Side-chain replacements in a minibinder against a PilZ domain-containing protein

The target is a PilZ domain-containing protein, of which the sequence studied here may represent a single domain.

Target sequence: MTERRKLERIDVDEVAYMFGDGASSRCRVLNMSEHGAAIELPSKRFVNSTFKLMLEKDRTVYSCRLIWSNDNRIGVSFE

The binder is a helical miniprotein of 80 residues, with the starting sequence: MSKLKILKKKDKKLGKKMEKMLSEKNKEKAMAYMVKIQELIQKQEKLGEGQEDEKIFKKIEKLLNKLTNLVEKLIKEQNQ

The predicted pose of the binder on its target:
């Protein structure tokens, strides 16, 4: 079966930092595409509708908008 | 070596110093400078080499100096 891969996210396993309200939080990026990412938090918590995400490996910064939240995982779109 | 490449090297070296010498609490204090520096570097990269903006370079340099001073202050405080 041939699967179309448009919009498909690539599985990654990257440490990152969320910043948006005067503090940073360490998190884990589970998968990403050019348009967004799924992120795992250390615990379930409130997340602002917008924030910055910086990857540890190359220090790339993304501007993120919260799309969904479920337990300790969130989905974001990149602006 | 281009001007942007020189600034990226300074940023990377400072980042390594922070990872080696600062506590996690103190790295959090420096985070705003780090994020803004990376945003400006990314903005300049989107412009490309032929479209360099001197205002962006000056701001990166200013923020790197401020971050350097903050990092040195925090290291000194940790050693007291």
């Amino acid at each position: 079966m041939t699967e179309r891969r448009k919009l498909e996210r690539i599985d990654v396993d990257e440490v990152a930092y969320m910043f948006g309200d005067g503090a940073s939080s360490r998190c884990r990026v589970l998968n990403m595409s050019e348009h967004g990412a799924a992120i795992e938090l250390p615990s379930k918590r409130f997340v602002n509708s917008t924030f910055k995400l910086m990857l540890e490996k190359d220090r790339t910064v993304y501007s993120c908008r919260l799309i969904w939240s479920n337990d300790n995982r969130i989905g974001v779109s990149f602006e | 070596m281009s001007k942007l490449k020189i600034l990226k090297k300074k940023d990377k070296k400072l980042g390594k110093k922070m990872e080696k010498m600062l506590s996690e609490k103190n790295k959090e204090k420096a985070m705003a400078y780090m994020v803004k520096i990376q945003e400006l570097i990314q903005k300049q990269e989107k412009l490309g080499e032929g479209q360099e903006d001197e205002k962006i370079f000056k701001k990166i340099e200013k923020l790197l100096n401020k971050l350097t001073n903050l990092v040195e202050k925090l290291i000194k405080e940790q050693n007291q």

The site on the target comprises the strand residues Tyr17, Phe19, Arg26, Lys52, Met54, Arg59 and Val61, together with the loop residues Gly20, Ser24, Glu56, Lys57 and Asp58. All structures and effects on binding described here come from computed models of the complex, and none is measured.

Each candidate is built from, and compared with, the best design so far, called the working design. Initially this is the starting sequence, which the prediction cannot place reliably on the target. Replacements are always made in the binder.

1. For binding to the target, tyrosine in place of Asp11 is predicted to be harmful. The replacement exchanges a small acidic side chain in the binder's first helix for a large aromatic one. Neither version has a dependable placement, so no contact can be held responsible, and Asp11 stays.

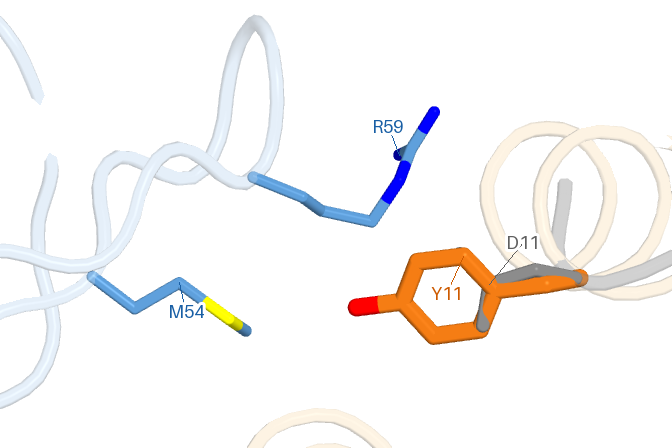
Tyrosine in place of Asp11, with target Met54 and Arg59; in the close-ups the old side chain is gray, the new one orange and the target's residues blue. In every panel, a dashed line is a polar contact in that particular model; the text follows the consensus of the predictions, so the two can differ.

2. With valine in place of Ala32, the binder is expected to hold the target about as tightly as the working design does. Valine adds a branched, nonpolar group to the second helix, but the placement remains uncertain and the result says little about the room available there. The replacement is not kept.

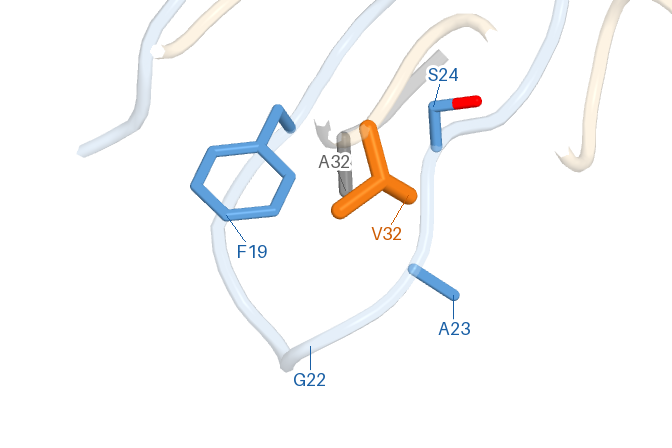
Valine in place of Ala32, with the old binder laid onto the new pose and target Phe19, Gly22, Ala23 and Ser24 drawn.

3. Glutamate in place of Val35, together with tyrosine in place of Glu39, seems to diminish the predicted affinity. These positions lie one turn apart on the second helix, so the pair in effect moves a negative charge along one face and adds a ring. With no reliable complex before or after, the loss cannot be assigned to either, and both are dropped.

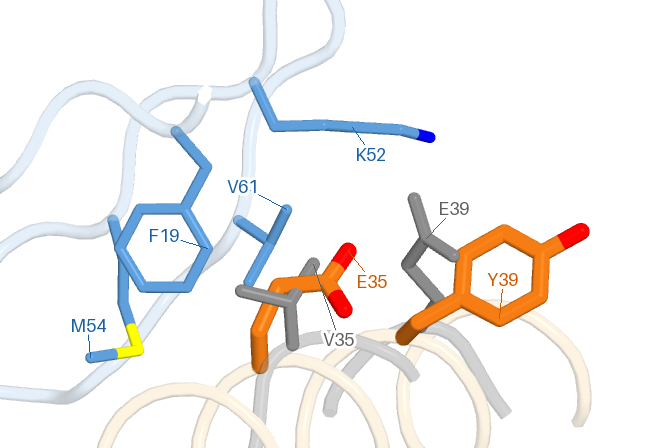
Glutamate in place of Val35 and tyrosine in place of Glu39, with target Phe19, Lys52, Met54 and Val61.

4. According to the prediction, the candidate with arginine in place of Glu28 and methionine in place of Glu39 binds worse than the working design. The second helix loses two acidic groups and gains a basic one. This might suit a site bearing several arginines and lysines poorly, but there are no trustworthy contacts to support the inference. Both glutamates stay.

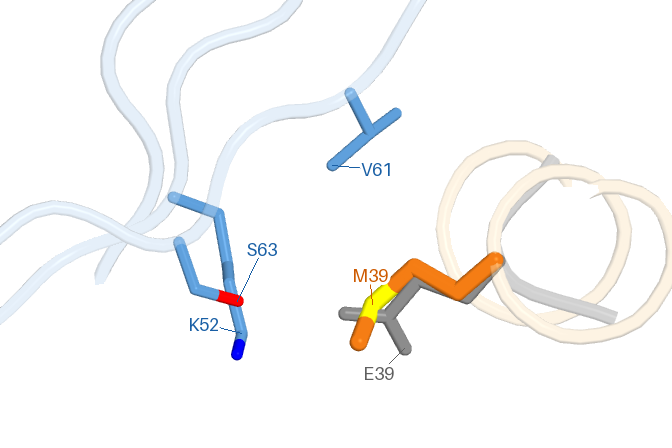
Methionine in place of Glu39, with target Lys52, Val61 and Ser63.

5. When glutamate in place of Asp11, lysine in place of Met34 and glutamine in place of Glu39 are introduced together, modelled binding is weakened. The first lengthens an acidic side chain, the second puts a charge at a nonpolar position, and the third neutralizes a carboxylate. The binder still has no settled position, leaving the cause open, and none of the three is retained.

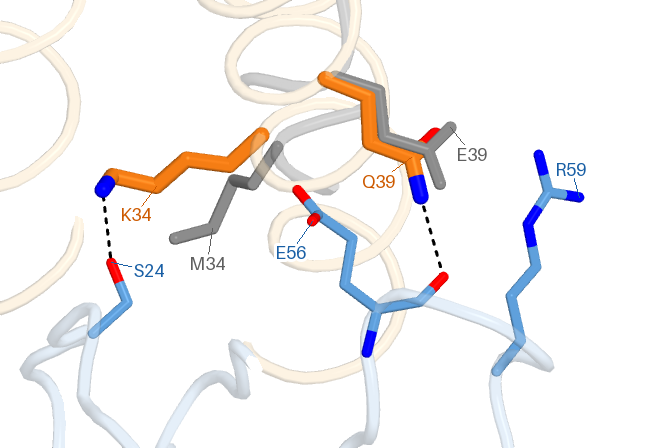
Glutamine in place of Glu39 and lysine in place of Met34, with the old binder laid onto the new pose and target Ser24, Glu56 and Arg59 drawn.

6. Arginine in place of Gln38, with methionine in place of Glu39, leaves predicted binding about where it was. The complex remains poorly defined, so the replacements may be individually unimportant or may offset each other. The starting sequence continues as the working design.

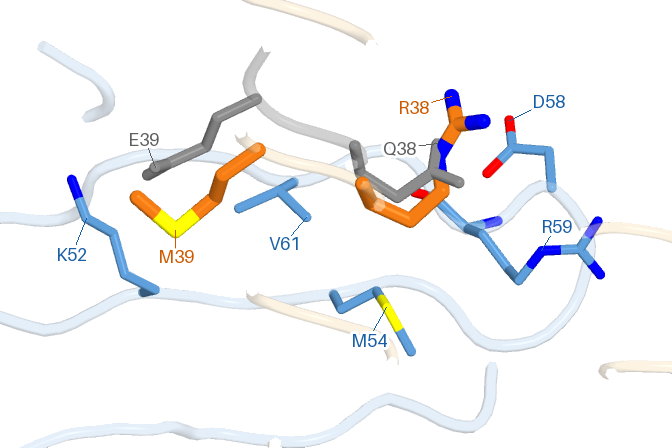
Arginine in place of Gln38 and methionine in place of Glu39, with target Lys52, Met54, Asp58, Arg59 and Val61.

7. For binding to the target, phenylalanine in place of Gly15 and glycine in place of Ala32 are together predicted to be beneficial. The binder now takes up a defined position. Phe15, in the first helix, rests against the target's Glu56 and Arg59, while Gly32 only grazes the target's Phe19 and Ser24. The ring plausibly supplies a surface that glycine could not, and losing the methyl group at position 32 may allow a closer approach, although their contributions are not separated. Both are carried forward.

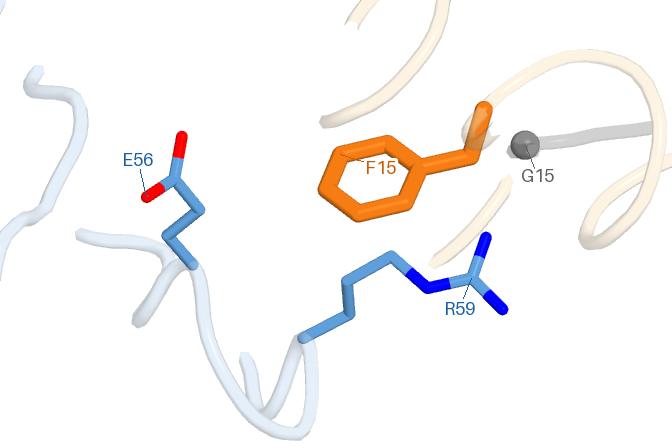
Phenylalanine in place of Gly15, with target Glu56 and Arg59.

8. With tyrosine in place of Gln38, the binder is expected to hold the target much more tightly. Gln38 lies against the target's Met54, Arg59 and Val61; the tyrosine keeps the contacts with Met54 and Arg59, though not with Val61. Elsewhere, the binder's Glu24 comes to rest on target Arg26. A broad, rigid ring probably covers the methionine and the aliphatic part of the arginine better than a flexible amide does. Tyr38 joins the working design.

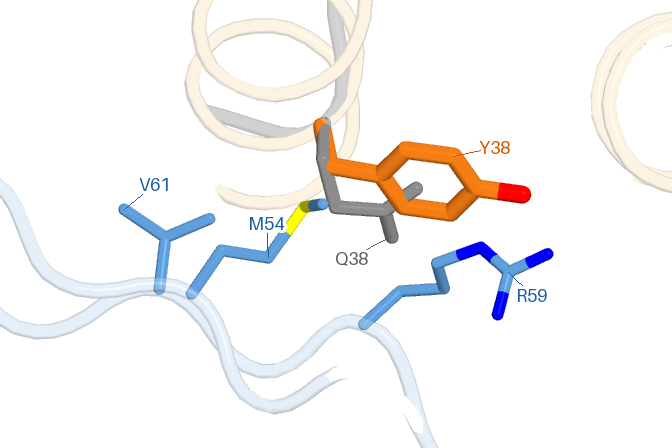
Tyrosine in place of Gln38, with target Met54, Arg59 and Val61.

9. Phenylalanine in place of Glu19, combined with arginine in place of Glu39, seems to diminish the predicted affinity sharply. In the working design, Glu19 sits near the like charge of target Glu56, whereas Glu39 lies along target Lys52 and forms a salt bridge with it. After the replacements the binder can no longer be placed with confidence. Turning that salt bridge into an encounter between positive charges could outweigh any relief at position 19, but the phenylalanine may also be at fault. Neither is kept.

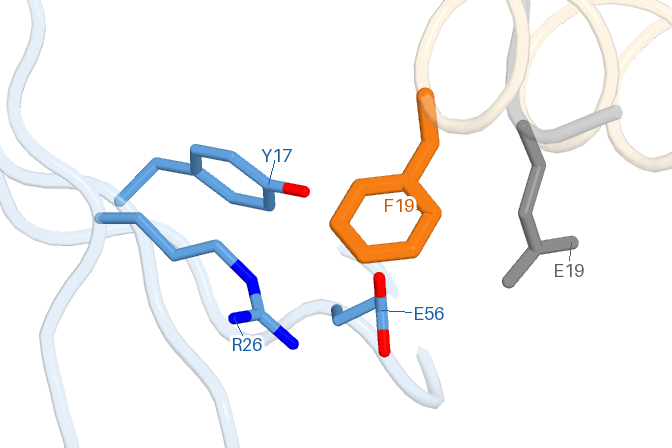
Phenylalanine in place of Glu19, with target Tyr17, Arg26 and Glu56.

10. According to the prediction, the candidate with asparagine in place of Gln42 binds worse than the working design. Gln42, in the second helix, touches target Val61 and hydrogen-bonds to its backbone. Asparagine, shorter by one methylene group, bonds instead to the backbone of target Arg59. The binder's Lys27 gains a salt bridge with Glu56 and its Gly32 backbone a hydrogen bond to Ser24, while Glu24 leaves Arg26. The shorter reach appears to draw the helix into a less favorable arrangement despite these new polar contacts, and Gln42 stays.

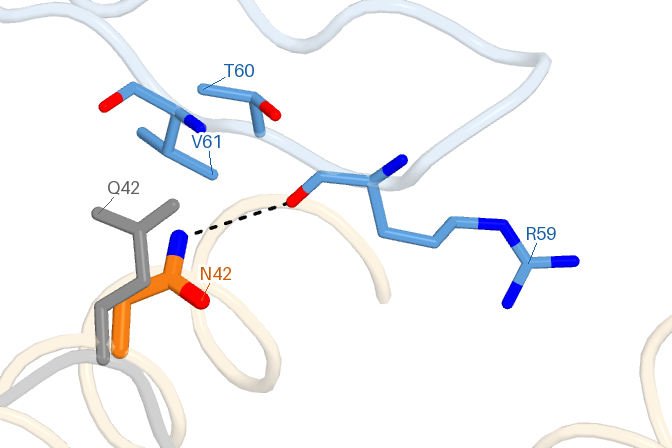
Asparagine in place of Gln42, with target Arg59, Thr60 and Val61.

11. When glutamate is introduced in place of Lys5, modelled binding is greatly weakened. Neither side chain at this position in the first helix makes a lasting contact with the target, yet the binder's Glu24 and Glu28 both lose their hold on target Arg26. The charge reversal may act indirectly, but the local contacts do not explain it. Lys5 is retained.

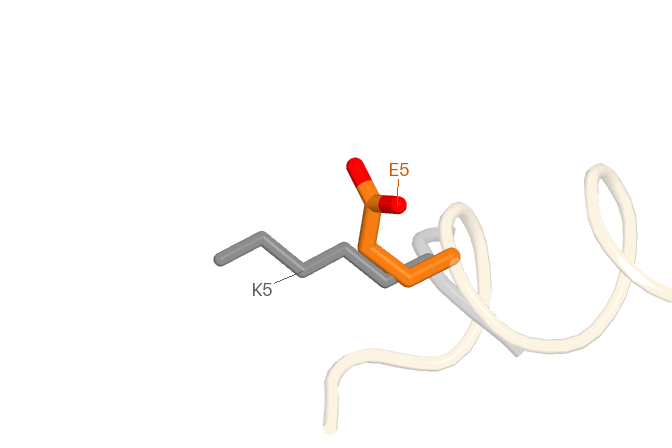
Glutamate in place of Lys5, with no target residue close enough to be drawn.

12. Phenylalanine in place of Lys12, tyrosine in place of Phe15 and methionine in place of Gln42 together push predicted binding upward. Phe12, like the lysine, only brushes target Arg59, and Met42 gives up the glutamine's contacts with Val61 without forming stable new ones. Tyr15 still rests on Arg59 and now hydrogen-bonds to the backbone of the target loop at Glu56, Lys57 and Asp58.

The binder also shifts, bringing its Met31 onto target Met54 and its Tyr38 onto Phe19 and Val61. Its Glu19 moves away from the like-charged Glu56, while Glu24 loses contact with Arg26 and the Glu28 backbone loses a hydrogen bond to Ser24. Anchoring of the loop and better nonpolar packing are both plausible sources of the gain, which belongs to the three replacements as a set. All are carried forward.

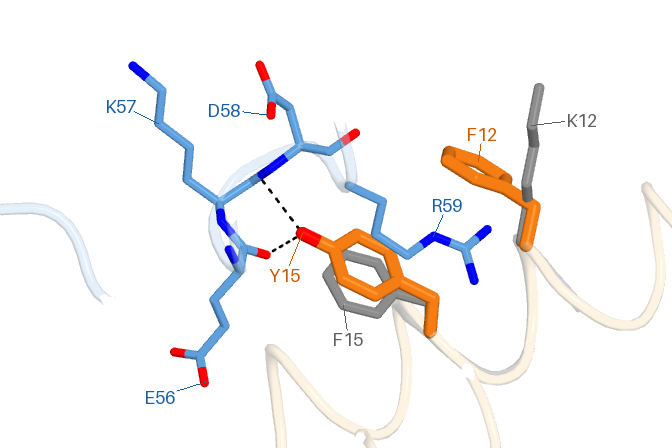
Tyrosine in place of Phe15 and phenylalanine in place of Lys12, with the old binder laid onto the new pose and target Glu56, Lys57, Asp58 and Arg59 drawn.

13. For binding to the target, phenylalanine in place of Tyr15 is predicted to be severely harmful. Only the hydroxyl group is removed, and with it the means of hydrogen-bonding to the backbone of target Glu56, Lys57 and Asp58. The complex becomes ill defined. Phenylalanine was compatible with a defined placement alongside Lys12 and Gln42, so the dependence on the hydroxyl appears to belong to the present combination, in which position 42 no longer bonds to the target. Tyr15 stays.

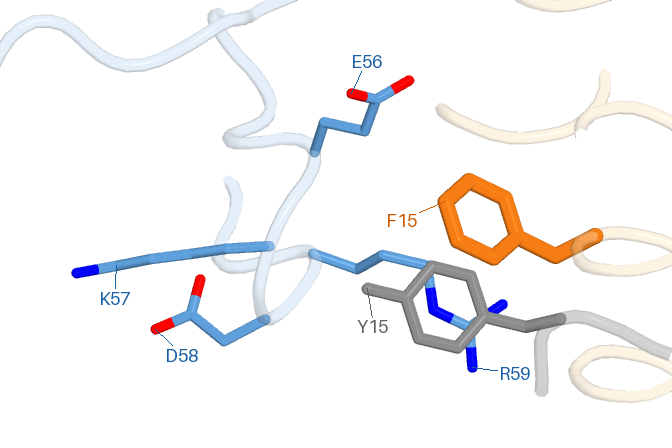
Phenylalanine in place of Tyr15, with target Glu56, Lys57, Asp58 and Arg59.

14. With lysine in place of Phe12 and asparagine in place of both Tyr38 and Met42, the binder is expected to hold the target far more loosely. No reliable placement survives. Phe12 and Met42 have little direct contact to lose, whereas Tyr38 covers the target's Phe19, Met54 and Val61, a nonpolar patch that a short amide is poorly suited to fill. Position 38 is therefore the likeliest cause, though it is not isolated here. The working design is unchanged.

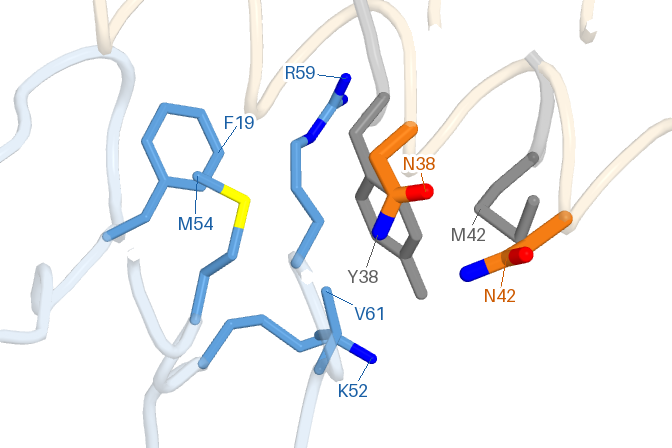
Asparagine in place of both Tyr38 and Met42, with target Phe19, Lys52, Met54, Arg59 and Val61.

15. Valine in place of Gly32 seems to diminish the predicted affinity greatly. Both residues make only glancing contact with target Ser24, but with valine the binder's Met31 parts from target Met54. The branched side chain may prevent the helix from seating closely. This would be consistent with valine making no difference against alanine in candidate 2, where there was no defined interface to disturb. Gly32 is retained.

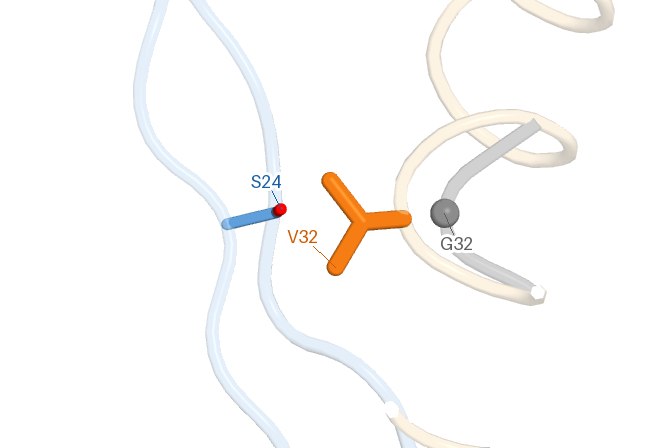
Valine in place of Gly32, with target Ser24.

16. According to the prediction, the candidate with valine in place of Glu39 binds far worse than the working design. Glu39 at this stage lies against target Phe19, and with valine the binder has no dependable position. Although more hydrophobic, valine is shorter and less favorable in a helix, and it lacks the negative charge. Any of these differences could matter, and the contacts do not distinguish them. Glu39 stays.

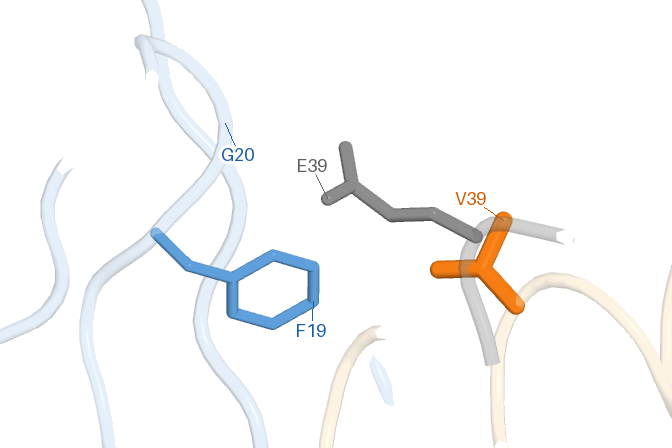
Valine in place of Glu39, with target Phe19 and Gly20.

The best design overall is candidate 12, which differs from the start by Phe12, Tyr15, Gly32, Tyr38 and Met42. It has a confidently modelled interface and is predicted to bind far better than the starting design.

Final sequence: MSKLKILKKKDFKLYKKMEKMLSEKNKEKAMGYMVKIYELIMKQEKLGEGQEDEKIFKKIEKLLNKLTNLVEKLIKEQNQ

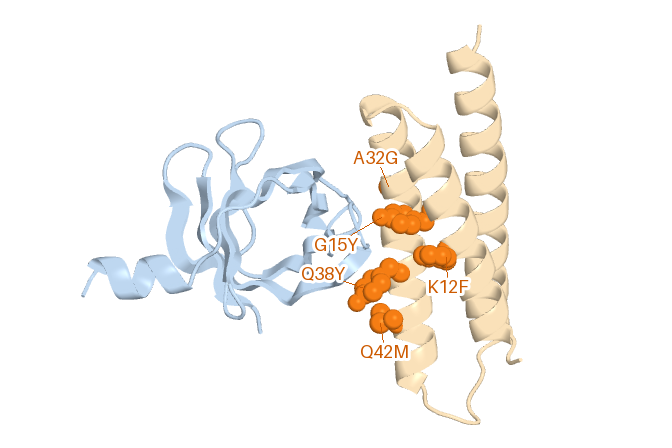
The whole final complex, with the target in pale blue, the binder in pale orange and the side chains that differ from the start as orange spheres.

Against this target, the predictions favor a second helix that lays nonpolar and aromatic side chains across the strands. The binder's Met31 meets Tyr17 and Met54, Val35 meets Phe19 and Met54, and Tyr38 spans Phe19, Met54 and Val61, with the ring at position 38 clearly preferred to glutamine. Glycine at position 32 appears to let this face sit close. From the first helix, the predictions favor tyrosine at position 15, whose ring rests on Arg59 and whose hydroxyl can engage the backbone of the loop from Glu56 to Asp58.

Charged binder residues border this core. Asp11 and Glu24 form salt bridges with the target's Arg59 and Arg26 respectively, although Glu24 also lies near the like-charged Glu56. Lys27 rests against Glu56, Glu28 against Tyr17 and Arg26, and Glu39 against Phe19. No candidate that replaces Glu39 improves on its working design, though only valine is tested alone. Phe12 and Met42 make little direct contact, and their individual value is unknown.

The predictions argue against removing the hydroxyl of Tyr15, placing valine at position 32 or 39, shortening Gln42 to asparagine and, probably, putting a small polar residue at position 38. They also disfavor glutamate in place of Lys5, which shows that a position outside the modelled interface is not necessarily free to change.